The target is an IS110 family transposase from Enterobacterales, possibly just one domain of it: MCTLGIDVSKNKIDLCLLTAGPGGKKKHKVLTNEPAVARKVVDWLNAQKCVPESVTVVLEATGIYHENLAYGLHEAGVSVCMANPCRAREF

The starting binder is a 64-residue miniprotein: PLSRSEALAYLIQAAAVSGKPDEIVFDTKDPEFTKRMMSLVEDYIKKGFDEKIAKEIIEFLKSQ

Structure prediction before any mutation:
């Protein structure tokens, strides 16, 4: 099982992947936040030998810049969790 | 200090490896989340999690 943390910004996403258990390797990546970014994340996970179905990701973003990424990862079989989904919002 | 993506990855890893509480809303500014995550990180140390990294995760949680 691999765990993935993503900090989503308007123009880029910052990834940290932890492979297997305690003492596992840590991998970092930065990608441009563009419509196809989910496919690039999945490609990167496969390159790290992390099958998407074995990955749990936590996404943190401001605004809506994460919606395409979240849907694309879910469609690829990744378990997606949202960090800080709603905080002191004003109506 | 941990980057935000790094902290998120470690926190969800601790929750998953511990096999305990399923779902806590992942809200890093909620004191109950912080309390539960600190407990999970302490348990995770027993399973070989790097103690230095665990201290950094705790500091991250306290700084939220």
């Amino acid at each position: 099982m691999c765990t993935l943390g993503i900090d989503v910004s308007k123009n880029k996403i910052d990834l940290c992947l932890l492979t297997a258990g305690p003492g596992g390797k840590k991998k970092h990546k930065v990608l441009t936040n563009e419509p196809a970014v989910a496919r690039k994340v999945v490609d990167w996970l496969n390159a790290q030998k992390c099958v998407p179905e074995s990955v749990t990701v936590v996404l943190e973003a401001t605004g809506i810049y994460h919606e395409n990424l979240a849907y694309g990862l879910h469609e690829a079989g990744v378990s997606v969790c949202m960090a800080n989904p709603c905080r002191a919002r004003e109506f | 200090p941990l980057s935000r993506s790094e902290a998120l990855a470690y926190l969800i890893q601790a929750a998953a490896v511990s096999g305990k509480p399923d779902e806590i809303v992942f809200d890093t500014k909620d004191p109950e989340f912080t309390k539960r995550m600190m407990s999970l990180v302490e348990d995770y140390i027993k399973k070989g999690f790097d103690e230095k990294i665990a201290k950094e995760i705790i500091e991250f949680l306290k700084s939220q």

The binder's first helix lies across the target's strands, meeting nonpolar Cys16, Leu18 and Val58 and charged Asp7, Asp14, Lys26 and Glu60. A binder loop runs alongside target residues Ala83 to Arg87. Every structure and outcome here is computed; none is measured. Each step edits the parent, the best design so far. Edited residues are always the binder's, and their contact partners the target's.

## Step 1: Phe26

Phe26→Ala removes a loop ring that rests on Val58 and Ala83, at a position whose backbone hydrogen-bonds to Asn84. Predicted affinity comes out behind the parent's. Alanine only grazes the target, the binder shifts, and binder Thr28 loses its bonds to Asn84. The ring probably holds the loop in register.

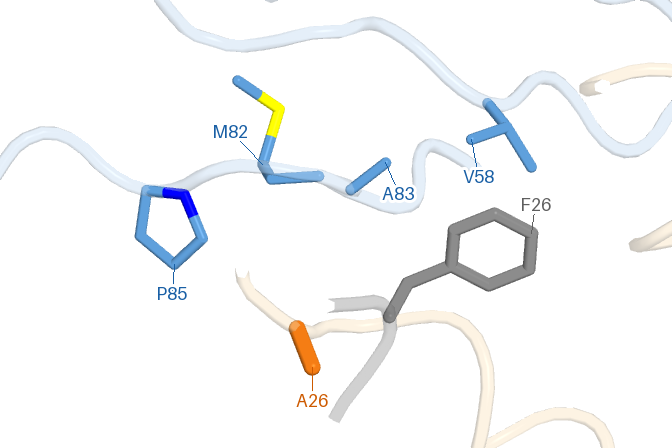
Phe26→Ala near target Val58 and Ala83, with the old side chain gray, the new one orange and target residues blue. Dashes in these pictures mark polar contacts in a single prediction; some don't hold up in repeat predictions, and the text doesn't count them.

## Step 2: Leu8 and Gln13

Leu8→Ala and Gln13→Lys alter first-helix residues that contact Val58, and Thr3 and Leu18, respectively. The pair is likely a large setback. The binder cannot be placed with confidence, so there are no contacts to interpret, and neither edit can be singled out.

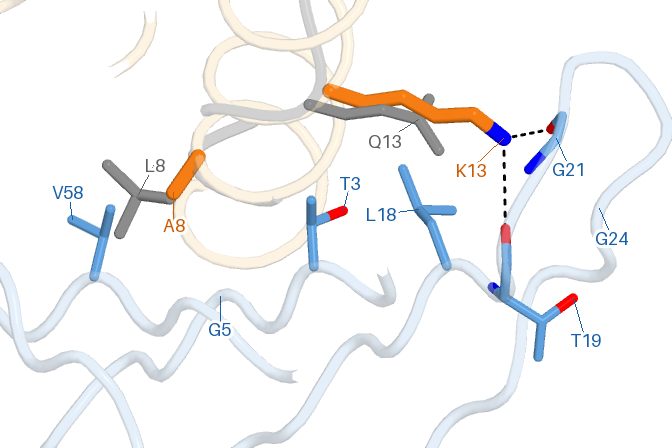
Leu8→Ala and Gln13→Lys with target Thr3, Leu18 and Val58.

## Step 3: Ile12 and Thr28

Ile12→Leu reshapes a helix residue lying against Thr3, Thr56 and Val58, while Thr28→Met replaces a loop residue hydrogen-bonded to Asn84. Together they are predicted to strengthen binding, and both carry forward. Leucine adds Val57, perhaps because its branching fits the sheet better. Methionine keeps the backbone bond to Asn84 and trades the other for packing.

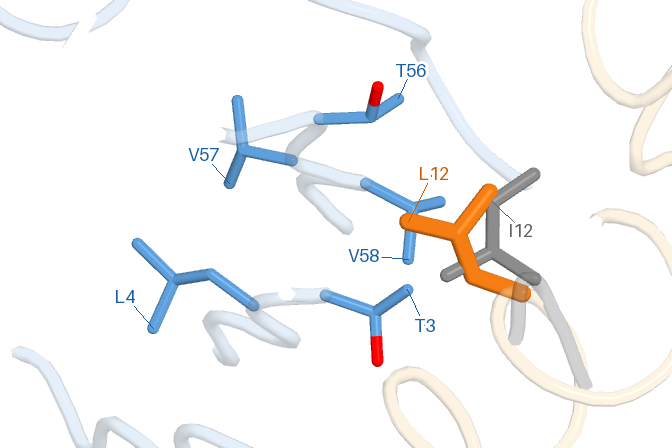
Ile12→Leu against target Thr3, Thr56, Val57 and Val58.

## Step 4: Pro21 and Met28

Pro21→Ala changes a loop residue with no lasting contact, and Met28→Thr restores the original neighbor of Asn84. Introduce both and predicted binding hardly moves, so the parent stays. Threonine regains its second hydrogen bond, while alanine remains clear of the target.

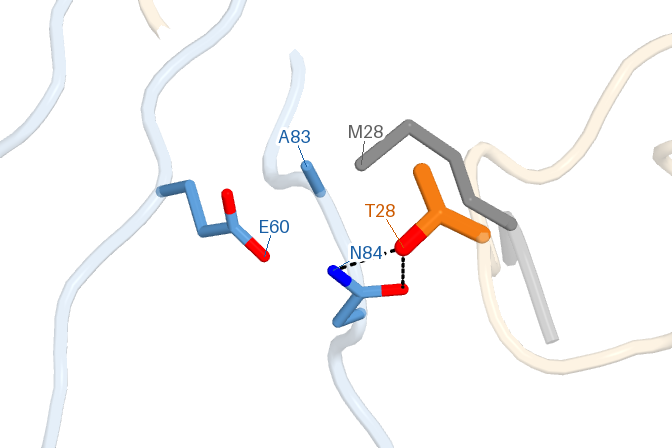
Met28→Thr beside target Ala83 and Asn84.

## Step 5: Arg4

Arg4→Lys swaps the first-helix residue that touches Asp7 and pairs with Glu60. Given this edit, the binder is predicted to bind worse. Lysine keeps both partners and the salt bridge, so the contacts offer little explanation. Arginine's broader charged group may suit this acidic patch better.

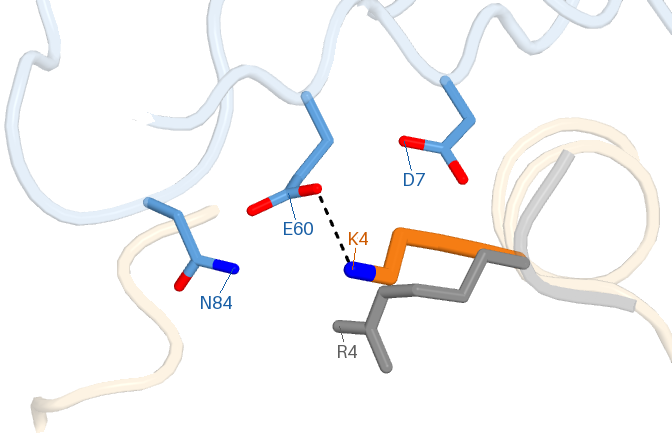
Arg4→Lys near target Asp7 and Glu60.

## Step 6: Ile45

Ile45→Val trims a second-helix residue with no regular target contact. Computed affinity comes out ahead of the parent's, and the edit is kept. Valine makes no contact either, so any benefit is presumably indirect, perhaps through the binder's own packing.

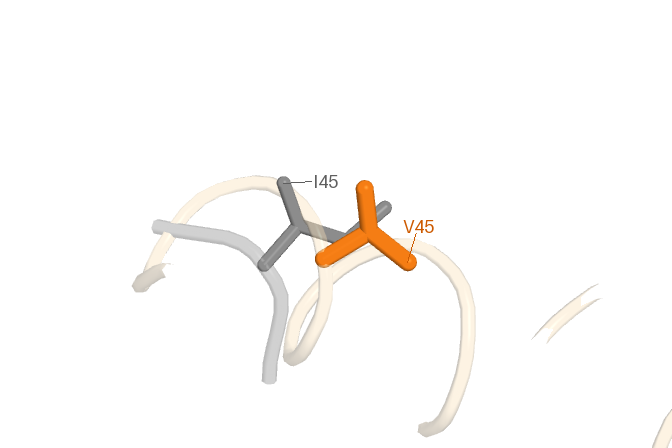
Ile45→Val, with no target residue close enough to draw.

## Step 7: Ser5 and Leu8

Ser5→Glu replaces a small residue that sits against Ile6 and Leu15 and hydrogen-bonds to Asp14. Leu8→Gly removes the side chain on Val58. The combination is likely a setback. Glutamate touches more residues but brings negative charge near Asp7 and Asp14, while glycine scarcely reaches Val58. Repulsion, lost packing or a looser helix could each contribute.

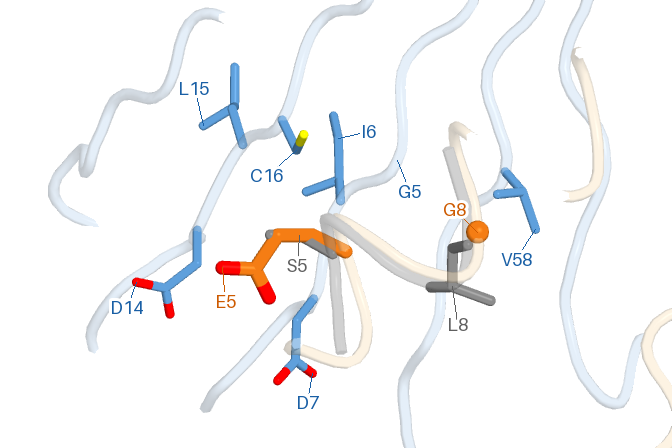
Ser5→Glu and Leu8→Gly with target Asp7, Asp14 and Val58.

## Step 8: Gln13

Gln13→Asn shortens the side chain spanning Thr3 and Leu18. This edit is predicted to weaken binding. Asparagine keeps Thr3 and picks up Pro22 but loses Leu18, suggesting that glutamine's reach matters.

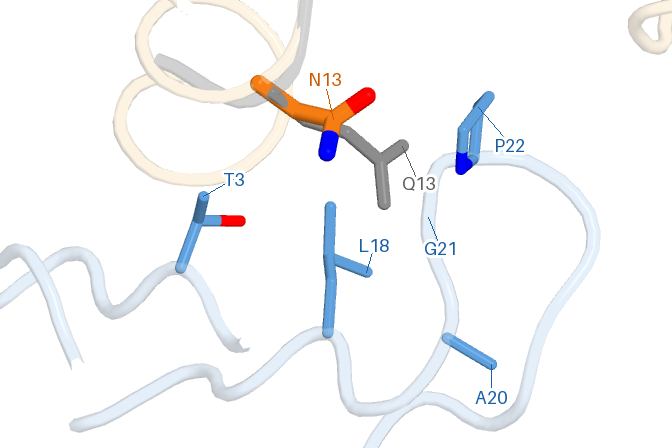
Gln13→Asn among target Thr3, Leu18 and Pro22.

## Step 9: Pro21 and Val41

Pro21→Ala returns, with the proline now brushing Cys81, alongside Val41→Ile in the second helix, off the interface. Introduce the two and predicted binding improves, so both join the parent. Neither new residue settles against the target, and the contacts leave the gain unexplained.

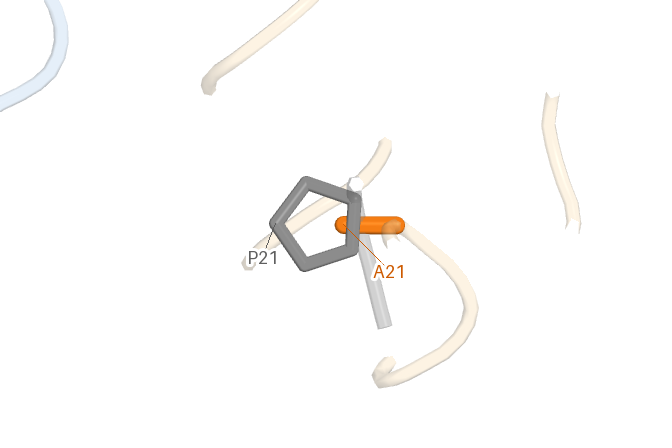
Pro21→Ala, with no target residue within drawing range.

## Step 10: Ser5 and Arg36

Ser5→Ile puts a branched hydrocarbon in place of Asp14's hydrogen-bond partner. Arg36→Lys changes a second-helix residue without target contacts. With both edits, the binder is expected to bind worse. Isoleucine leans on Asp7 and Cys16 and cannot make the bond, and binder Leu8 leaves Val58. Crowding at position 5 is plausible, though the edits are not separated.

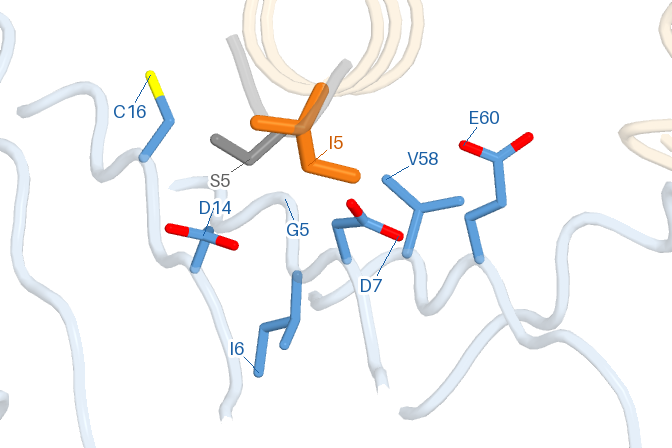
Ser5→Ile near target Asp7, Asp14 and Cys16.

## Step 11: Met28

Met28→Thr, alone this time, replaces the residue packed against Asn84. Predicted affinity comes out about even, and methionine stays. Threonine keeps the backbone bond and the packing and adds a hydrogen bond. With so little between these side chains, Leu12 is the probable source of the gain in step 3.

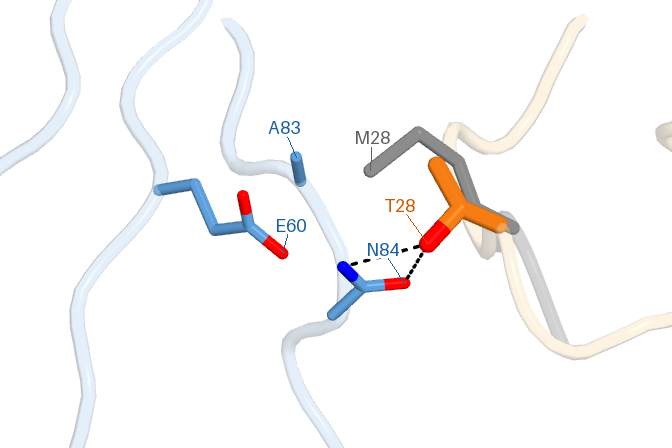
Met28→Thr next to target Asn84.

## Step 12: Phe26

Phe26→Tyr adds a hydroxyl to the ring on Val58 and Ala83. It is likely a wash, and the parent stands. Tyrosine preserves those contacts and the backbone bond to Asn84, and also reaches Cys81. Either ring appears to supply what alanine could not.

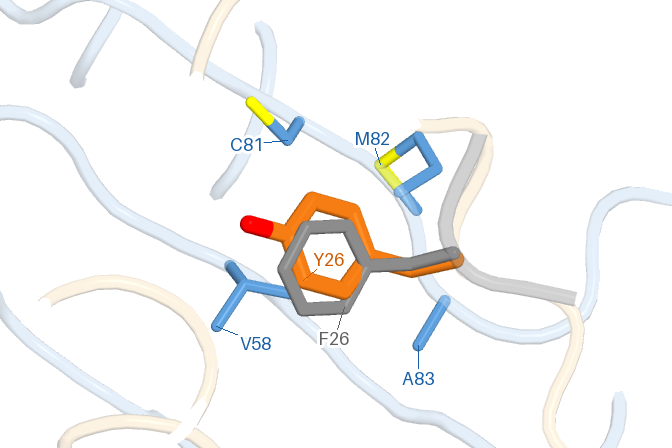
Phe26→Tyr with target Val58, Cys81 and Ala83.

## Step 13: Glu6 and Tyr10

Glu6→Thr removes a salt bridge to target Lys26, from a residue also touching target Cys16 and His28. Tyr10→Lys replaces the ring on Leu18. The pair is predicted to weaken binding sharply. Threonine retains only Cys16, lysine still meets Leu18, and the binder's loop loses its links to Asn84 and Arg87. Both edits make the binder more positive near target Lys26, which may be the trouble.

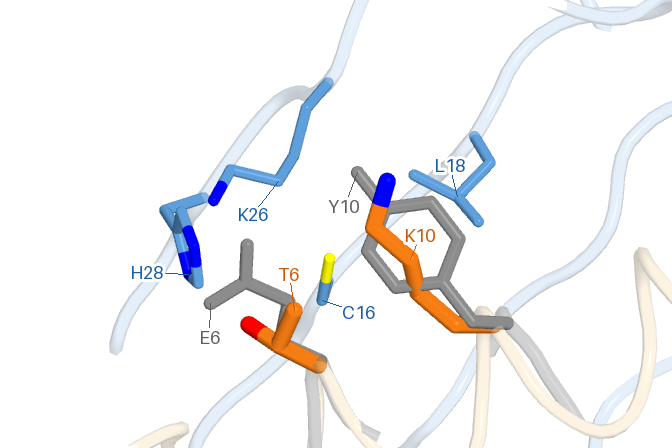
Glu6→Thr and Tyr10→Lys near target Cys16, Leu18, Lys26 and His28.

## Step 14: Phe49

Phe49→Tyr alters a loop ring that just skims Pro22. Introduce it and predicted binding improves, making this the new parent. Tyrosine packs against target Gly21 and Pro22, while binder Tyr44 lets go of Pro22. The polar-tipped ring may sit more comfortably against this target loop.

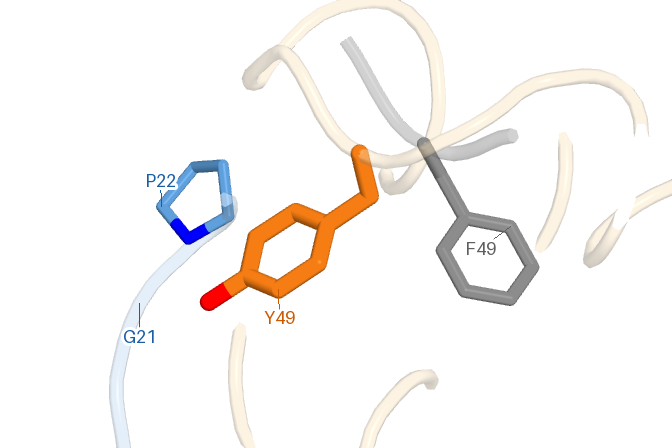
Phe49→Tyr against target Gly21 and Pro22.

## Step 15: Ser5 and Ala21

Ser5→Thr adds a methyl beside Asp14 and Leu15, and Ala21→Lys lengthens a loop residue that makes no contact. Given these edits, the binder is predicted to bind much as before, so neither is kept. Threonine touches Leu15 and Cys16 but loses the Asp14 bond, while lysine reaches Met1 and hydrogen-bonds to Thr56. Both may be neutral, or they may cancel.

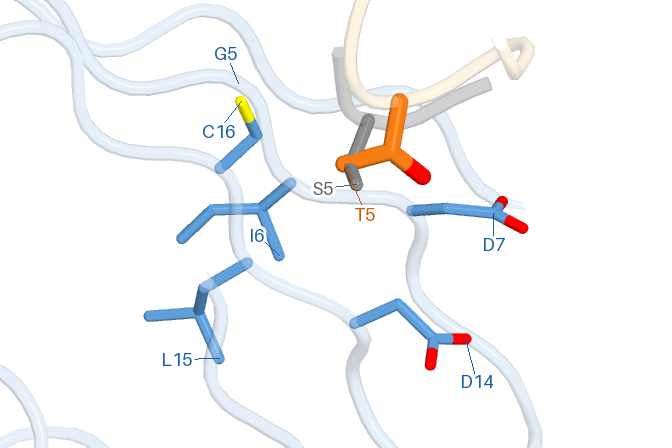
Ser5→Thr near target Asp14, Leu15 and Cys16.

## Step 16: Gln13

Gln13→Phe puts a ring in the spot between Thr3 and Leu18. Predicted affinity falls far behind the parent's. Phenylalanine contacts target Met1, Thr3 and Gly21, but not Leu18, and binder Tyr49 loses Gly21. With asparagine also faring worse, the site seems to prefer a long, slender, polar side chain.

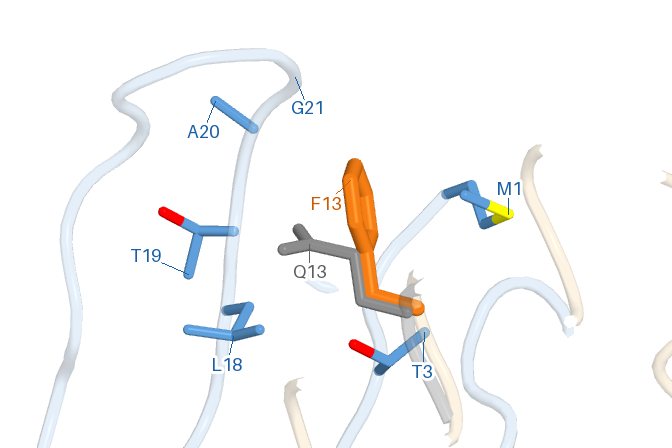
Gln13→Phe among target Met1, Thr3, Leu18 and Gly21.

## Step 17: Leu12 and Asp27

Leu12→Ala shrinks the residue covering Thr3 and Thr56 through Val58, and Asp27→Leu removes the loop's salt bridge to Arg87. This is likely a major setback. Alanine loses Thr3, leucine only brushes Met82, and the binder shifts, with its Phe26 leaving Val58 and Asn84. Either the lost packing or the lost charge could be responsible.

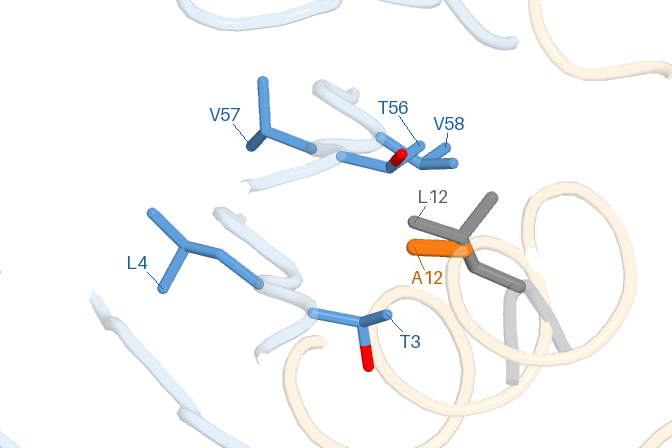
Leu12→Ala over target Thr3, Thr56, Val57 and Val58.

## Step 18: Leu8

Leu8→Gln makes the residue against Val58 and Glu60 polar. The edit is predicted to weaken binding. Glutamine keeps Val58 and hydrogen-bonds to the backbone of Ile6, but that apparently does not repay the cost of burying an amide in place of a hydrocarbon.

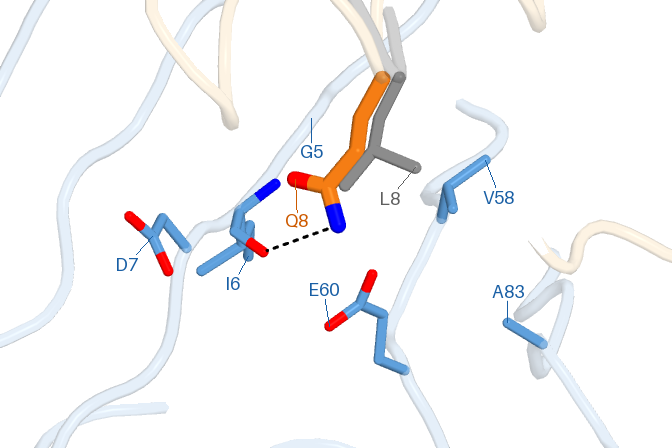
Leu8→Gln near target Ile6, Val58 and Glu60.

## Step 19: Met28 and Lys29

Met28→Ile changes the loop residue against Asn84, and Lys29→Gln one that lightly touches Asn84 and Arg87. Introduce both and there is little shift in predicted binding, so the parent remains. Isoleucine loses the packing but keeps the backbone bond, probably the part that matters, and glutamine only grazes Asn84.

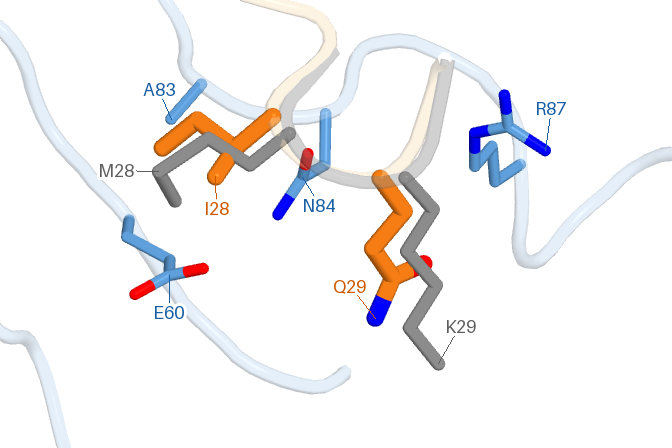
Met28→Ile and Lys29→Gln near target Asn84 and Arg87.

## The resulting binder

The best design comes from step 14 and carries Ile12→Leu, Pro21→Ala, Thr28→Met, Val41→Ile, Ile45→Val and Phe49→Tyr. It is predicted to bind far better than the start, with a confidently modelled interface.

Its sequence is: PLSRSEALAYLLQAAAVSGKADEIVFDMKDPEFTKRMMSLIEDYVKKGYDEKIAKEIIEFLKSQ

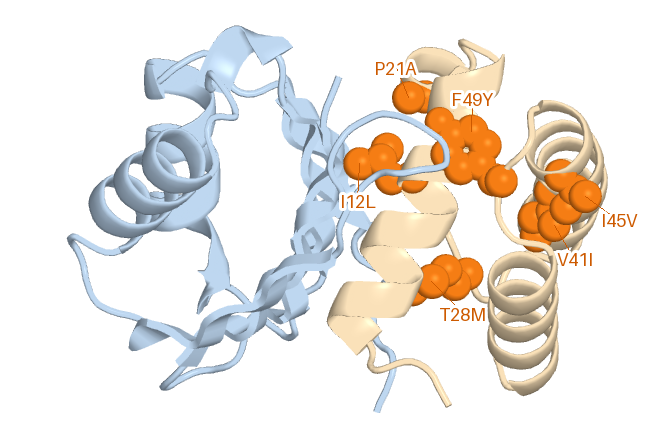
The final complex, with the target pale blue, the binder pale orange and side chains that differ from the start as orange spheres.

## What this target wants

The predictions favor a nonpolar center around target Val58, supplied by binder Leu8, Leu12 and an aromatic ring at position 26. Around it they favor binder Arg4 at Glu60, a small hydroxyl residue at position 5 near Asp14, Gln13 across Thr3 and Leu18, and Tyr49 on the target's Gly21–Pro22 loop. Binder Glu6 and Asp27, paired with target Lys26 and Arg87, look worth keeping, as does binder Tyr10, though each was changed only alongside another edit. Binder position 28 accepts several side chains, all preserving its backbone bond to Asn84.

The predictions disfavor shrinking the central side chains, making position 8 polar, putting lysine at 4, or putting asparagine or phenylalanine at 13. Designs with an acidic or bulky residue at 5 also fare worse. Extra contacts alone do not ensure better predicted binding, while conservative edits away from the interface sometimes help.